Biochemist: The target is CCR4-NOT transcription complex subunit 9 from Pentapetalae, possibly just one domain of it.

Target sequence: MEMGSELSKTVEFVATFIVQKILLDDVGLDYICTTAERFFAVGRVLGNMVAAIIDQPSSRLLKHIIRCYLRLSDNPRACDALRSCLPDMLRDATFSTCLREDQTTRRWLQQLLHNVGVSRVPTLQAGAGFDHMLVS

Starting minibinder: NFKKFIKAIMKAILAFIKIFKSLAKKDDEYSPFFNRIIKILKSLYKKLKKFAKKVEDDDDDDDDGEEELEDAFEDFI

Structural biologist: All structures and binding effects discussed here are computed, not measured.

Biochemist: Take F20M/F33N. Binder Phe20 packs on target Ile18 and Ile22, and Phe33 on target Ile22, Asp25, Val27 and Gly28. What happens?

Structural biologist: The variant is predicted to bind far worse than the template, meaning the best design so far. No reliable pose emerges. Removing both rings around target Ile22 may cost too much hydrophobic contact, but neither mutation can be blamed individually.

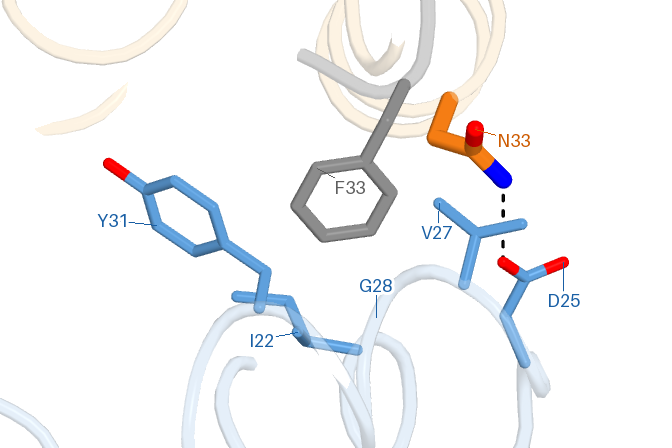
F33N near target Ile22, Asp25, Val27 and Gly28, with the old side chain gray, the new one orange and target residues blue. These views use one predicted model apiece and draw its polar contacts as dashes; some don't hold up in repeat predictions, and the text doesn't count them.

Biochemist: And F73M/I77V? Binder Phe73 touches target Phe13 and Phe17, while Ile77 touches target Gln20 and His64.

Structural biologist: Predicted binding is about the same. Met73 keeps both aromatic partners, and Val77 lies against target Phe17 and Gln20. Both replacements are hydrophobic, which probably preserves the fit.

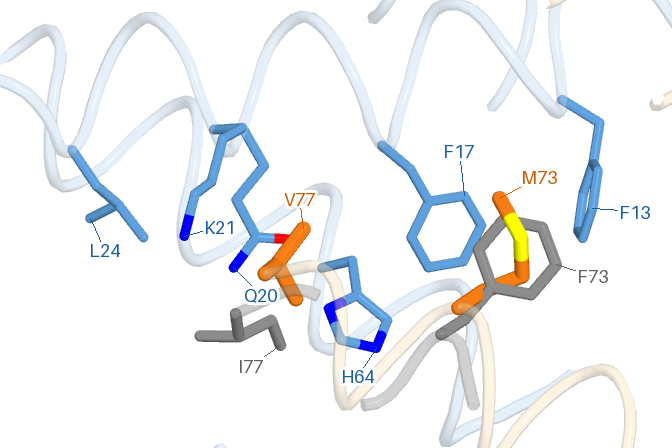
F73M/I77V with target Phe13, Phe17, Gln20 and His64.

Biochemist: What about F73L alone, against those same two target phenylalanines?

Structural biologist: It matches the template in silico. Leucine also reaches both, so this position apparently needs no ring.

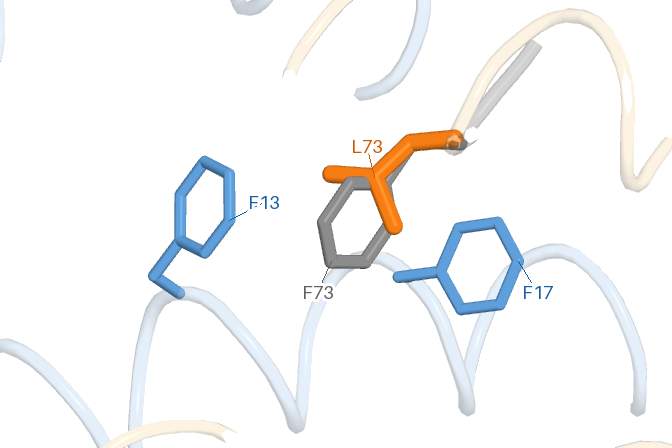
F73L beside target Phe13 and Phe17.

Biochemist: F16A replaces a helix 1 ring that covers target Val14, Ala15 and Ile18.

Structural biologist: Little change in affinity is expected. Ala16 only grazes target Ile18, and binder Leu41 loses that residue too. The contacts don't explain why this is tolerated.

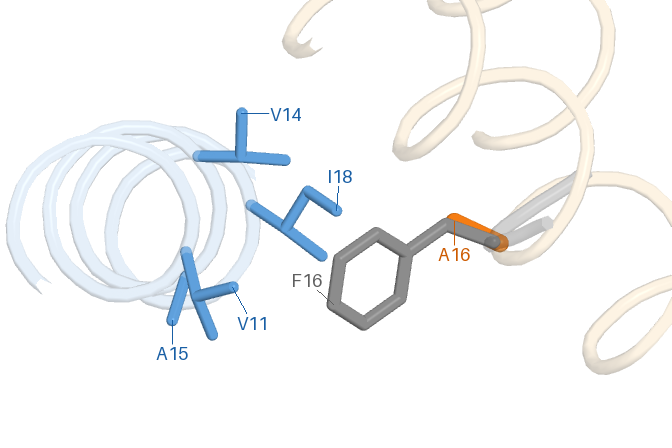
F16A with target Val14, Ala15 and Ile18.

Biochemist: How does A8N fare? Binder Ala8 just brushes target Thr10.

Structural biologist: It is predicted to bind about as well. Asn8 rests on target Leu7, probably too peripheral a contact to matter.

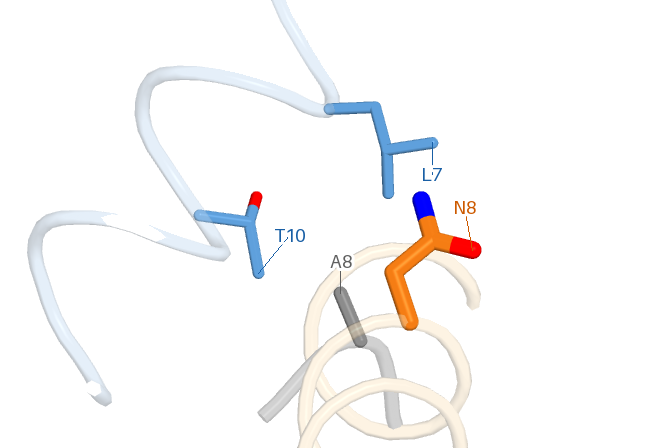
A8N near target Leu7 and Thr10.

Biochemist: F33T changes the helix 2 ring lying across target Ile22, Asp25, Val27 and Gly28.

Structural biologist: That is predicted to diminish binding. Thr33 loses target Ile22 and hardly reaches the others. The lost coverage seems costly in this template, even though binder Glu74 gains a salt bridge to target Arg60.

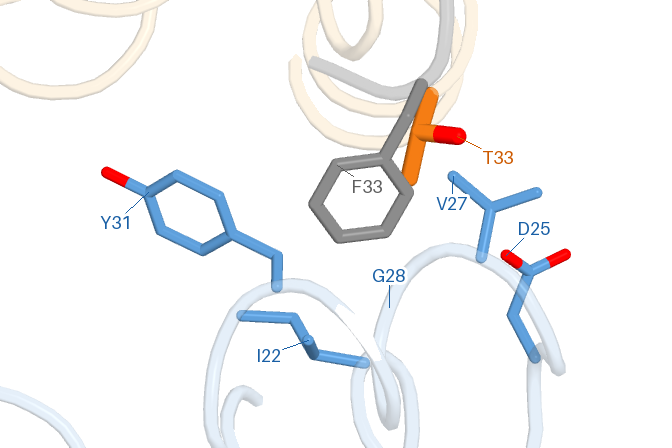
F33T with target Ile22, Asp25, Val27 and Gly28.

Biochemist: And F33Y, on that same patch?

Structural biologist: It comes out level in silico. Tyrosine keeps the ring's contacts and hydrogen-bonds to the backbone of target Ile22. Binder Ile37 loses target Lys21 and Ile22, perhaps offsetting the gain.

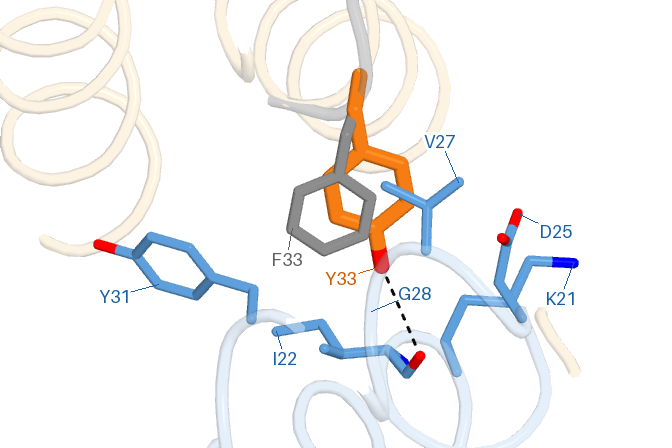
F33Y with target Lys21, Ile22, Asp25 and Val27.

Biochemist: Next is E70M/I77L. Binder Glu70, in helix 3, lies against target Arg60, and the terminal Ile77 against target Gln20 and His64.

Structural biologist: This pair is predicted to boost binding greatly and becomes the template. Met70 keeps target Arg60 and adds Phe13 and Phe17. Leu77 packs on target Phe17, Gln20 and Lys21, with a backbone hydrogen bond to Lys21. Binder Glu74 switches its salt bridge from target Lys63 to Arg60. Better burial of the target's aromatic rings is the likely reason, though I can't divide the credit between the mutations.

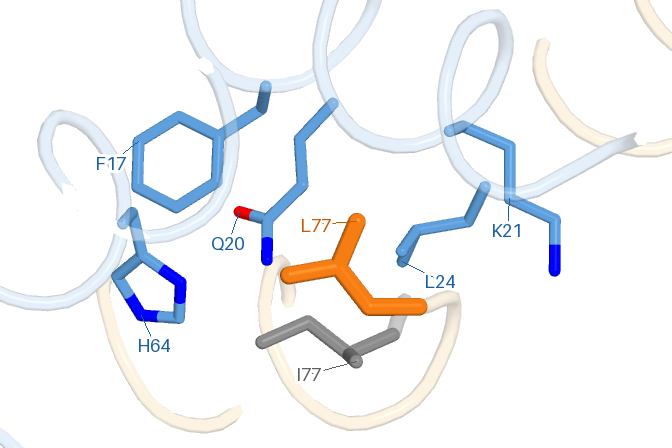
I77L with target Phe17, Gln20, Lys21 and His64.

Biochemist: What does K4R do? Binder Lys4 has no lasting contact with the target.

Structural biologist: Predicted binding hardly moves. Arg4 keeps the charge and reaches target Met3, apparently an unimportant contact at the edge.

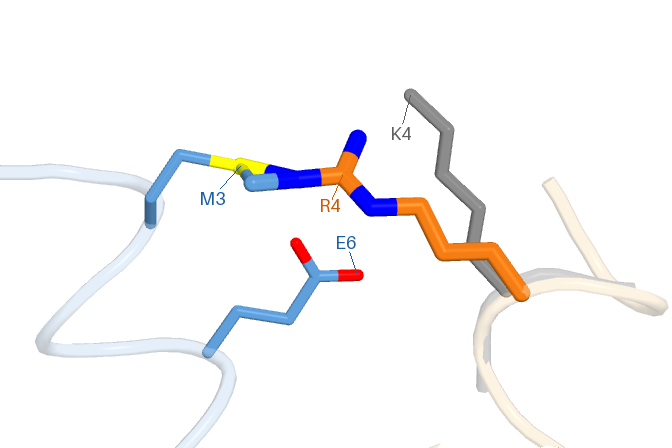
K4R near target Met3 and Glu6.

Biochemist: Now F33T/R36H. Binder Phe33 still covers the patch around target Val27, and Arg36 forms a salt bridge with target Asp25.

Structural biologist: Affinity is expected to stay similar. Both new side chains barely meet the target, and the bridge is gone. The stronger helix 3 contacts may cushion the loss of the ring, though the added R36H clouds the comparison with F33T alone.

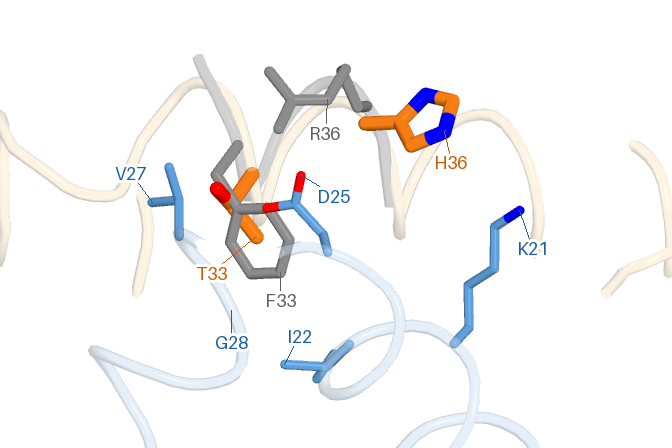
F33T/R36H with target Lys21, Ile22, Asp25 and Val27.

Biochemist: And F5M? In this template, binder Phe5 sits on target Thr10 and Phe13.

Structural biologist: It performs comparably in silico. Met5 makes no persistent contact, suggesting that this end of helix 1 contributes little.

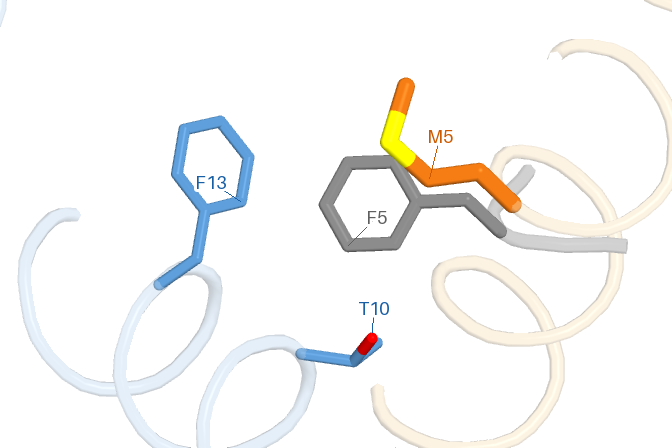
F5M near target Thr10 and Phe13.

Biochemist: F33L/E74Y alters the ring over target Ile22 and Val27, plus binder Glu74, which pairs with target Arg60 and hydrogen-bonds to His64.

Structural biologist: The variant underperforms in silico. Leu33 trades target Ile22 for Tyr31. Tyr74 packs on target Leu61 and His64 but makes neither polar interaction, and binder Met70 loses target Phe17. Disruption along helix 3 is plausible, although this pair alone can't establish it.

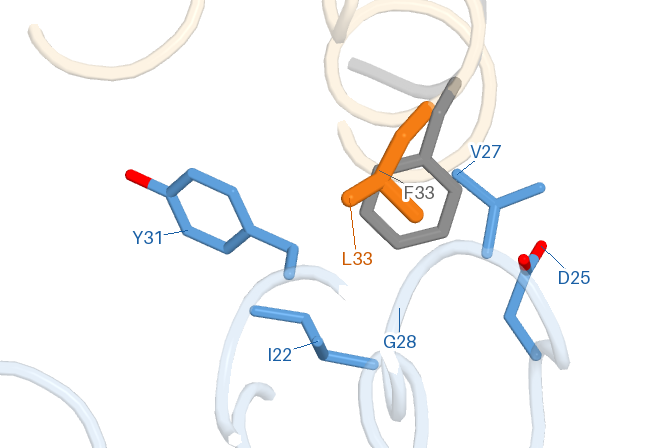
F33L with target Ile22, Asp25, Val27, Gly28 and Tyr31.

Biochemist: What about F33L/I37T? Both original binder residues touch target Ile22.

Structural biologist: No real change in binding is predicted. Leu33 makes the same contacts as in the previous variant, and Thr37 keeps target Ile22. That points toward E74Y as the earlier liability, without isolating it.

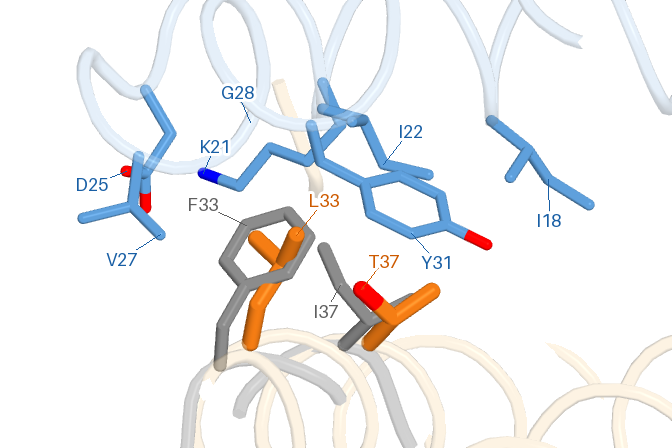
F33L/I37T with target Ile22, Asp25, Val27 and Tyr31.

Biochemist: E67Q changes a binder glutamate that only skims target Arg60.

Structural biologist: Expected affinity is essentially unchanged. Gln67 hydrogen-bonds to that arginine, but the bond may merely make up for the lost charge attraction.

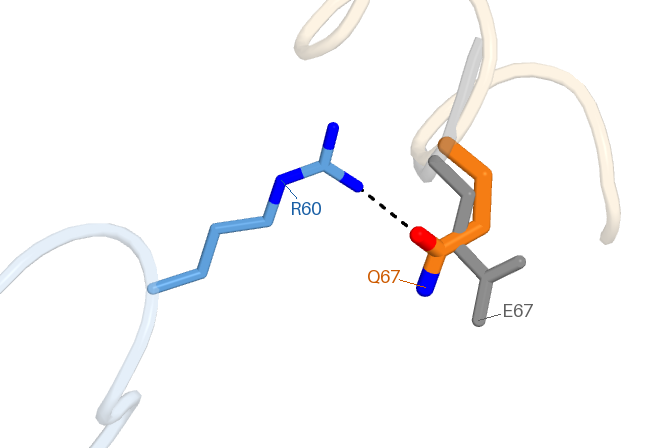
E67Q beside target Arg60.

Biochemist: And A8K? Binder Ala8 now packs on target Thr10.

Structural biologist: It ties with the template in silico. Lys8 keeps that contact and adds a salt bridge to target Glu6. Such peripheral pairs often gain little, because water competes for both charges.

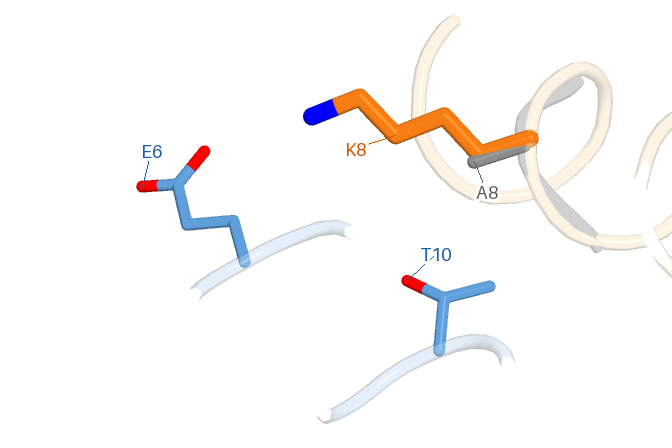
A8K with target Glu6 and Thr10.

Biochemist: How about L77N? Binder Leu77 lies against target Phe17, Gln20 and Lys21.

Structural biologist: It is expected to reduce affinity. Asn77 only grazes target Lys21, and the backbone hydrogen bond disappears. A short polar side chain probably can't hold the binder's end against this surface as a hydrophobic one does.

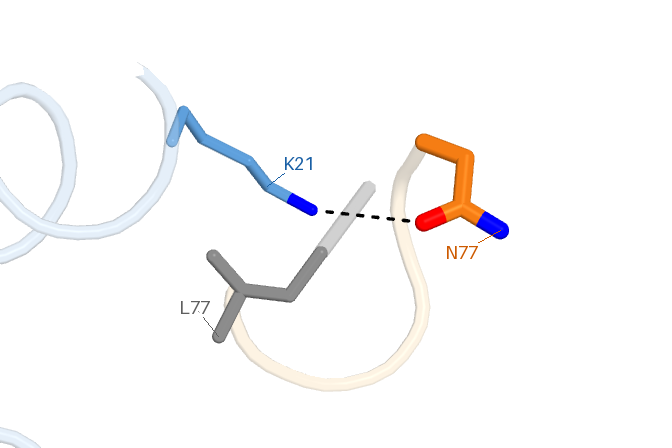
L77N near target Lys21, with the old binder overlaid on the new pose.

Biochemist: Y30F removes a hydroxyl. Binder Tyr30 packs on target Val27 and Tyr31 and hydrogen-bonds to Asp30.

Structural biologist: The variant is predicted to bind equally well. Phe30 retains the packing, so the hydrogen bond looks dispensable.

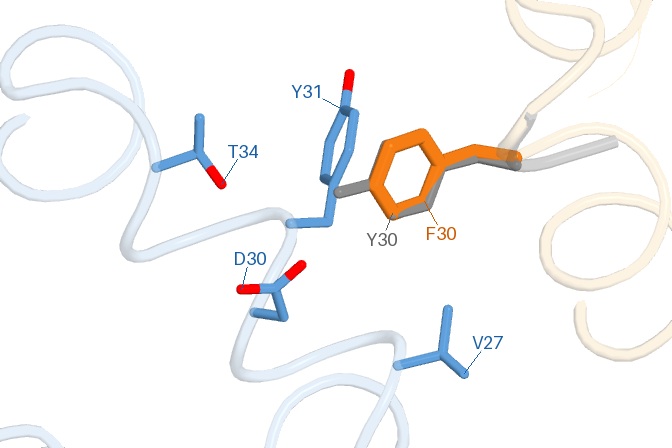
Y30F with target Val27, Asp30 and Tyr31.

Biochemist: What does F33Q do, replacing the ring on target Ile22, Asp25, Val27 and Gly28?

Structural biologist: Predicted binding stays about level. Gln33 scarcely touches target Asp25, and binder Arg36 loses its bridge to it. This template evidently depends little on the ring, perhaps because helix 3 carries more of the interface.

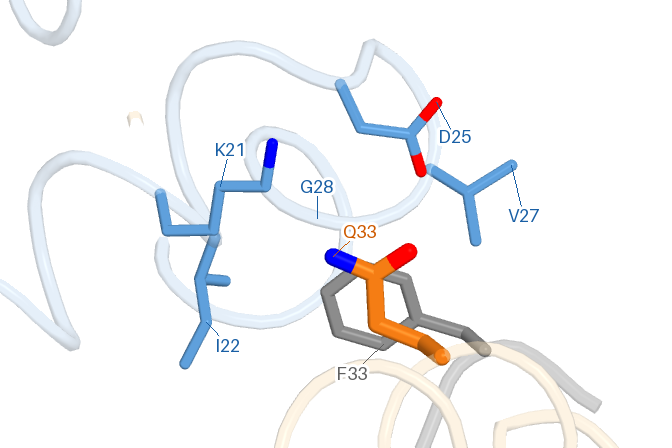
F33Q with target Ile22, Asp25, Val27 and Gly28.

Biochemist: And I40D? Binder Ile40, in helix 2, packs on target Lys21.

Structural biologist: It outperforms the template in silico and replaces it. Asp40 still touches the lysine and now forms a salt bridge with it, which likely explains the gain. Binder Phe76 also regains target Phe17, and Phe73 reaches target Val14.

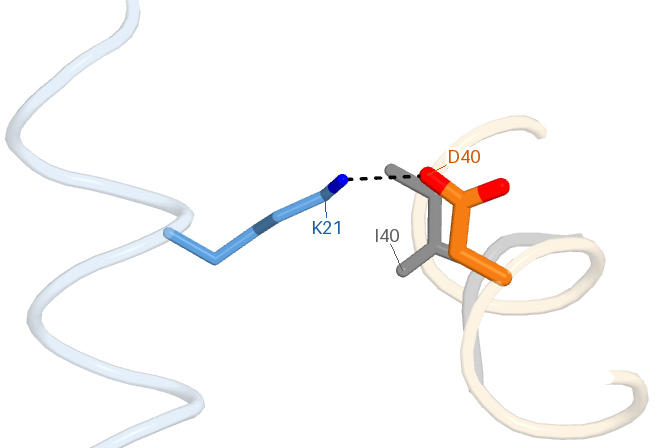
I40D beside target Lys21.

Biochemist: Which design is best overall?

Structural biologist: The one carrying I40D/E70M/I77L. It has a confidently modelled interface and is predicted to bind far better than the starting design.

Final sequence: NFKKFIKAIMKAILAFIKIFKSLAKKDDEYSPFFNRIIKDLKSLYKKLKKFAKKVEDDDDDDDDGEEELMDAFEDFL

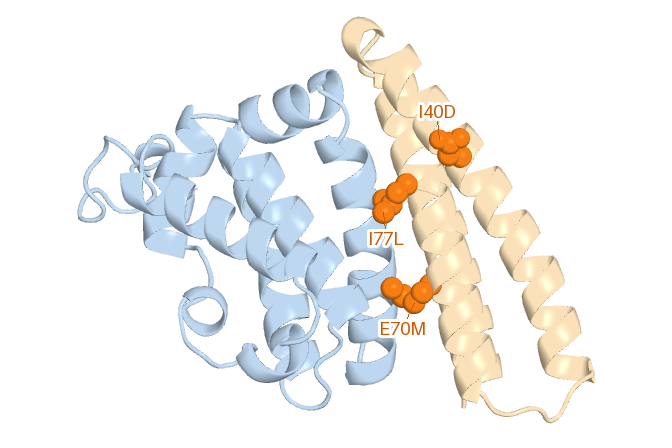
The final complex, with the target pale blue, the binder pale orange and side chains that differ from the start as orange spheres.

Biochemist: So what does this target want from a binder?

Structural biologist: The predictions favor hydrophobic cover over target Phe13 and Phe17, supplied by binder Met70, Phe73 and Leu77. Position 73 also accepts leucine or methionine. Around that core they favor acidic side chains, with binder Asp40 facing target Lys21 and Glu74 facing target Arg60 and His64.

Binder Phe20 and Phe33 cover target Ile22, and a ring at position 30 meets target Val27 and Tyr31. Position 33 tolerates smaller residues once Met70 and Leu77 are present. Extra contacts from positions 4, 8 and 67 bring no predicted gain. The changes to avoid are a short polar residue at 77, removing the rings at 20 and 33 together and, less certainly, a bulky aromatic in place of Glu74.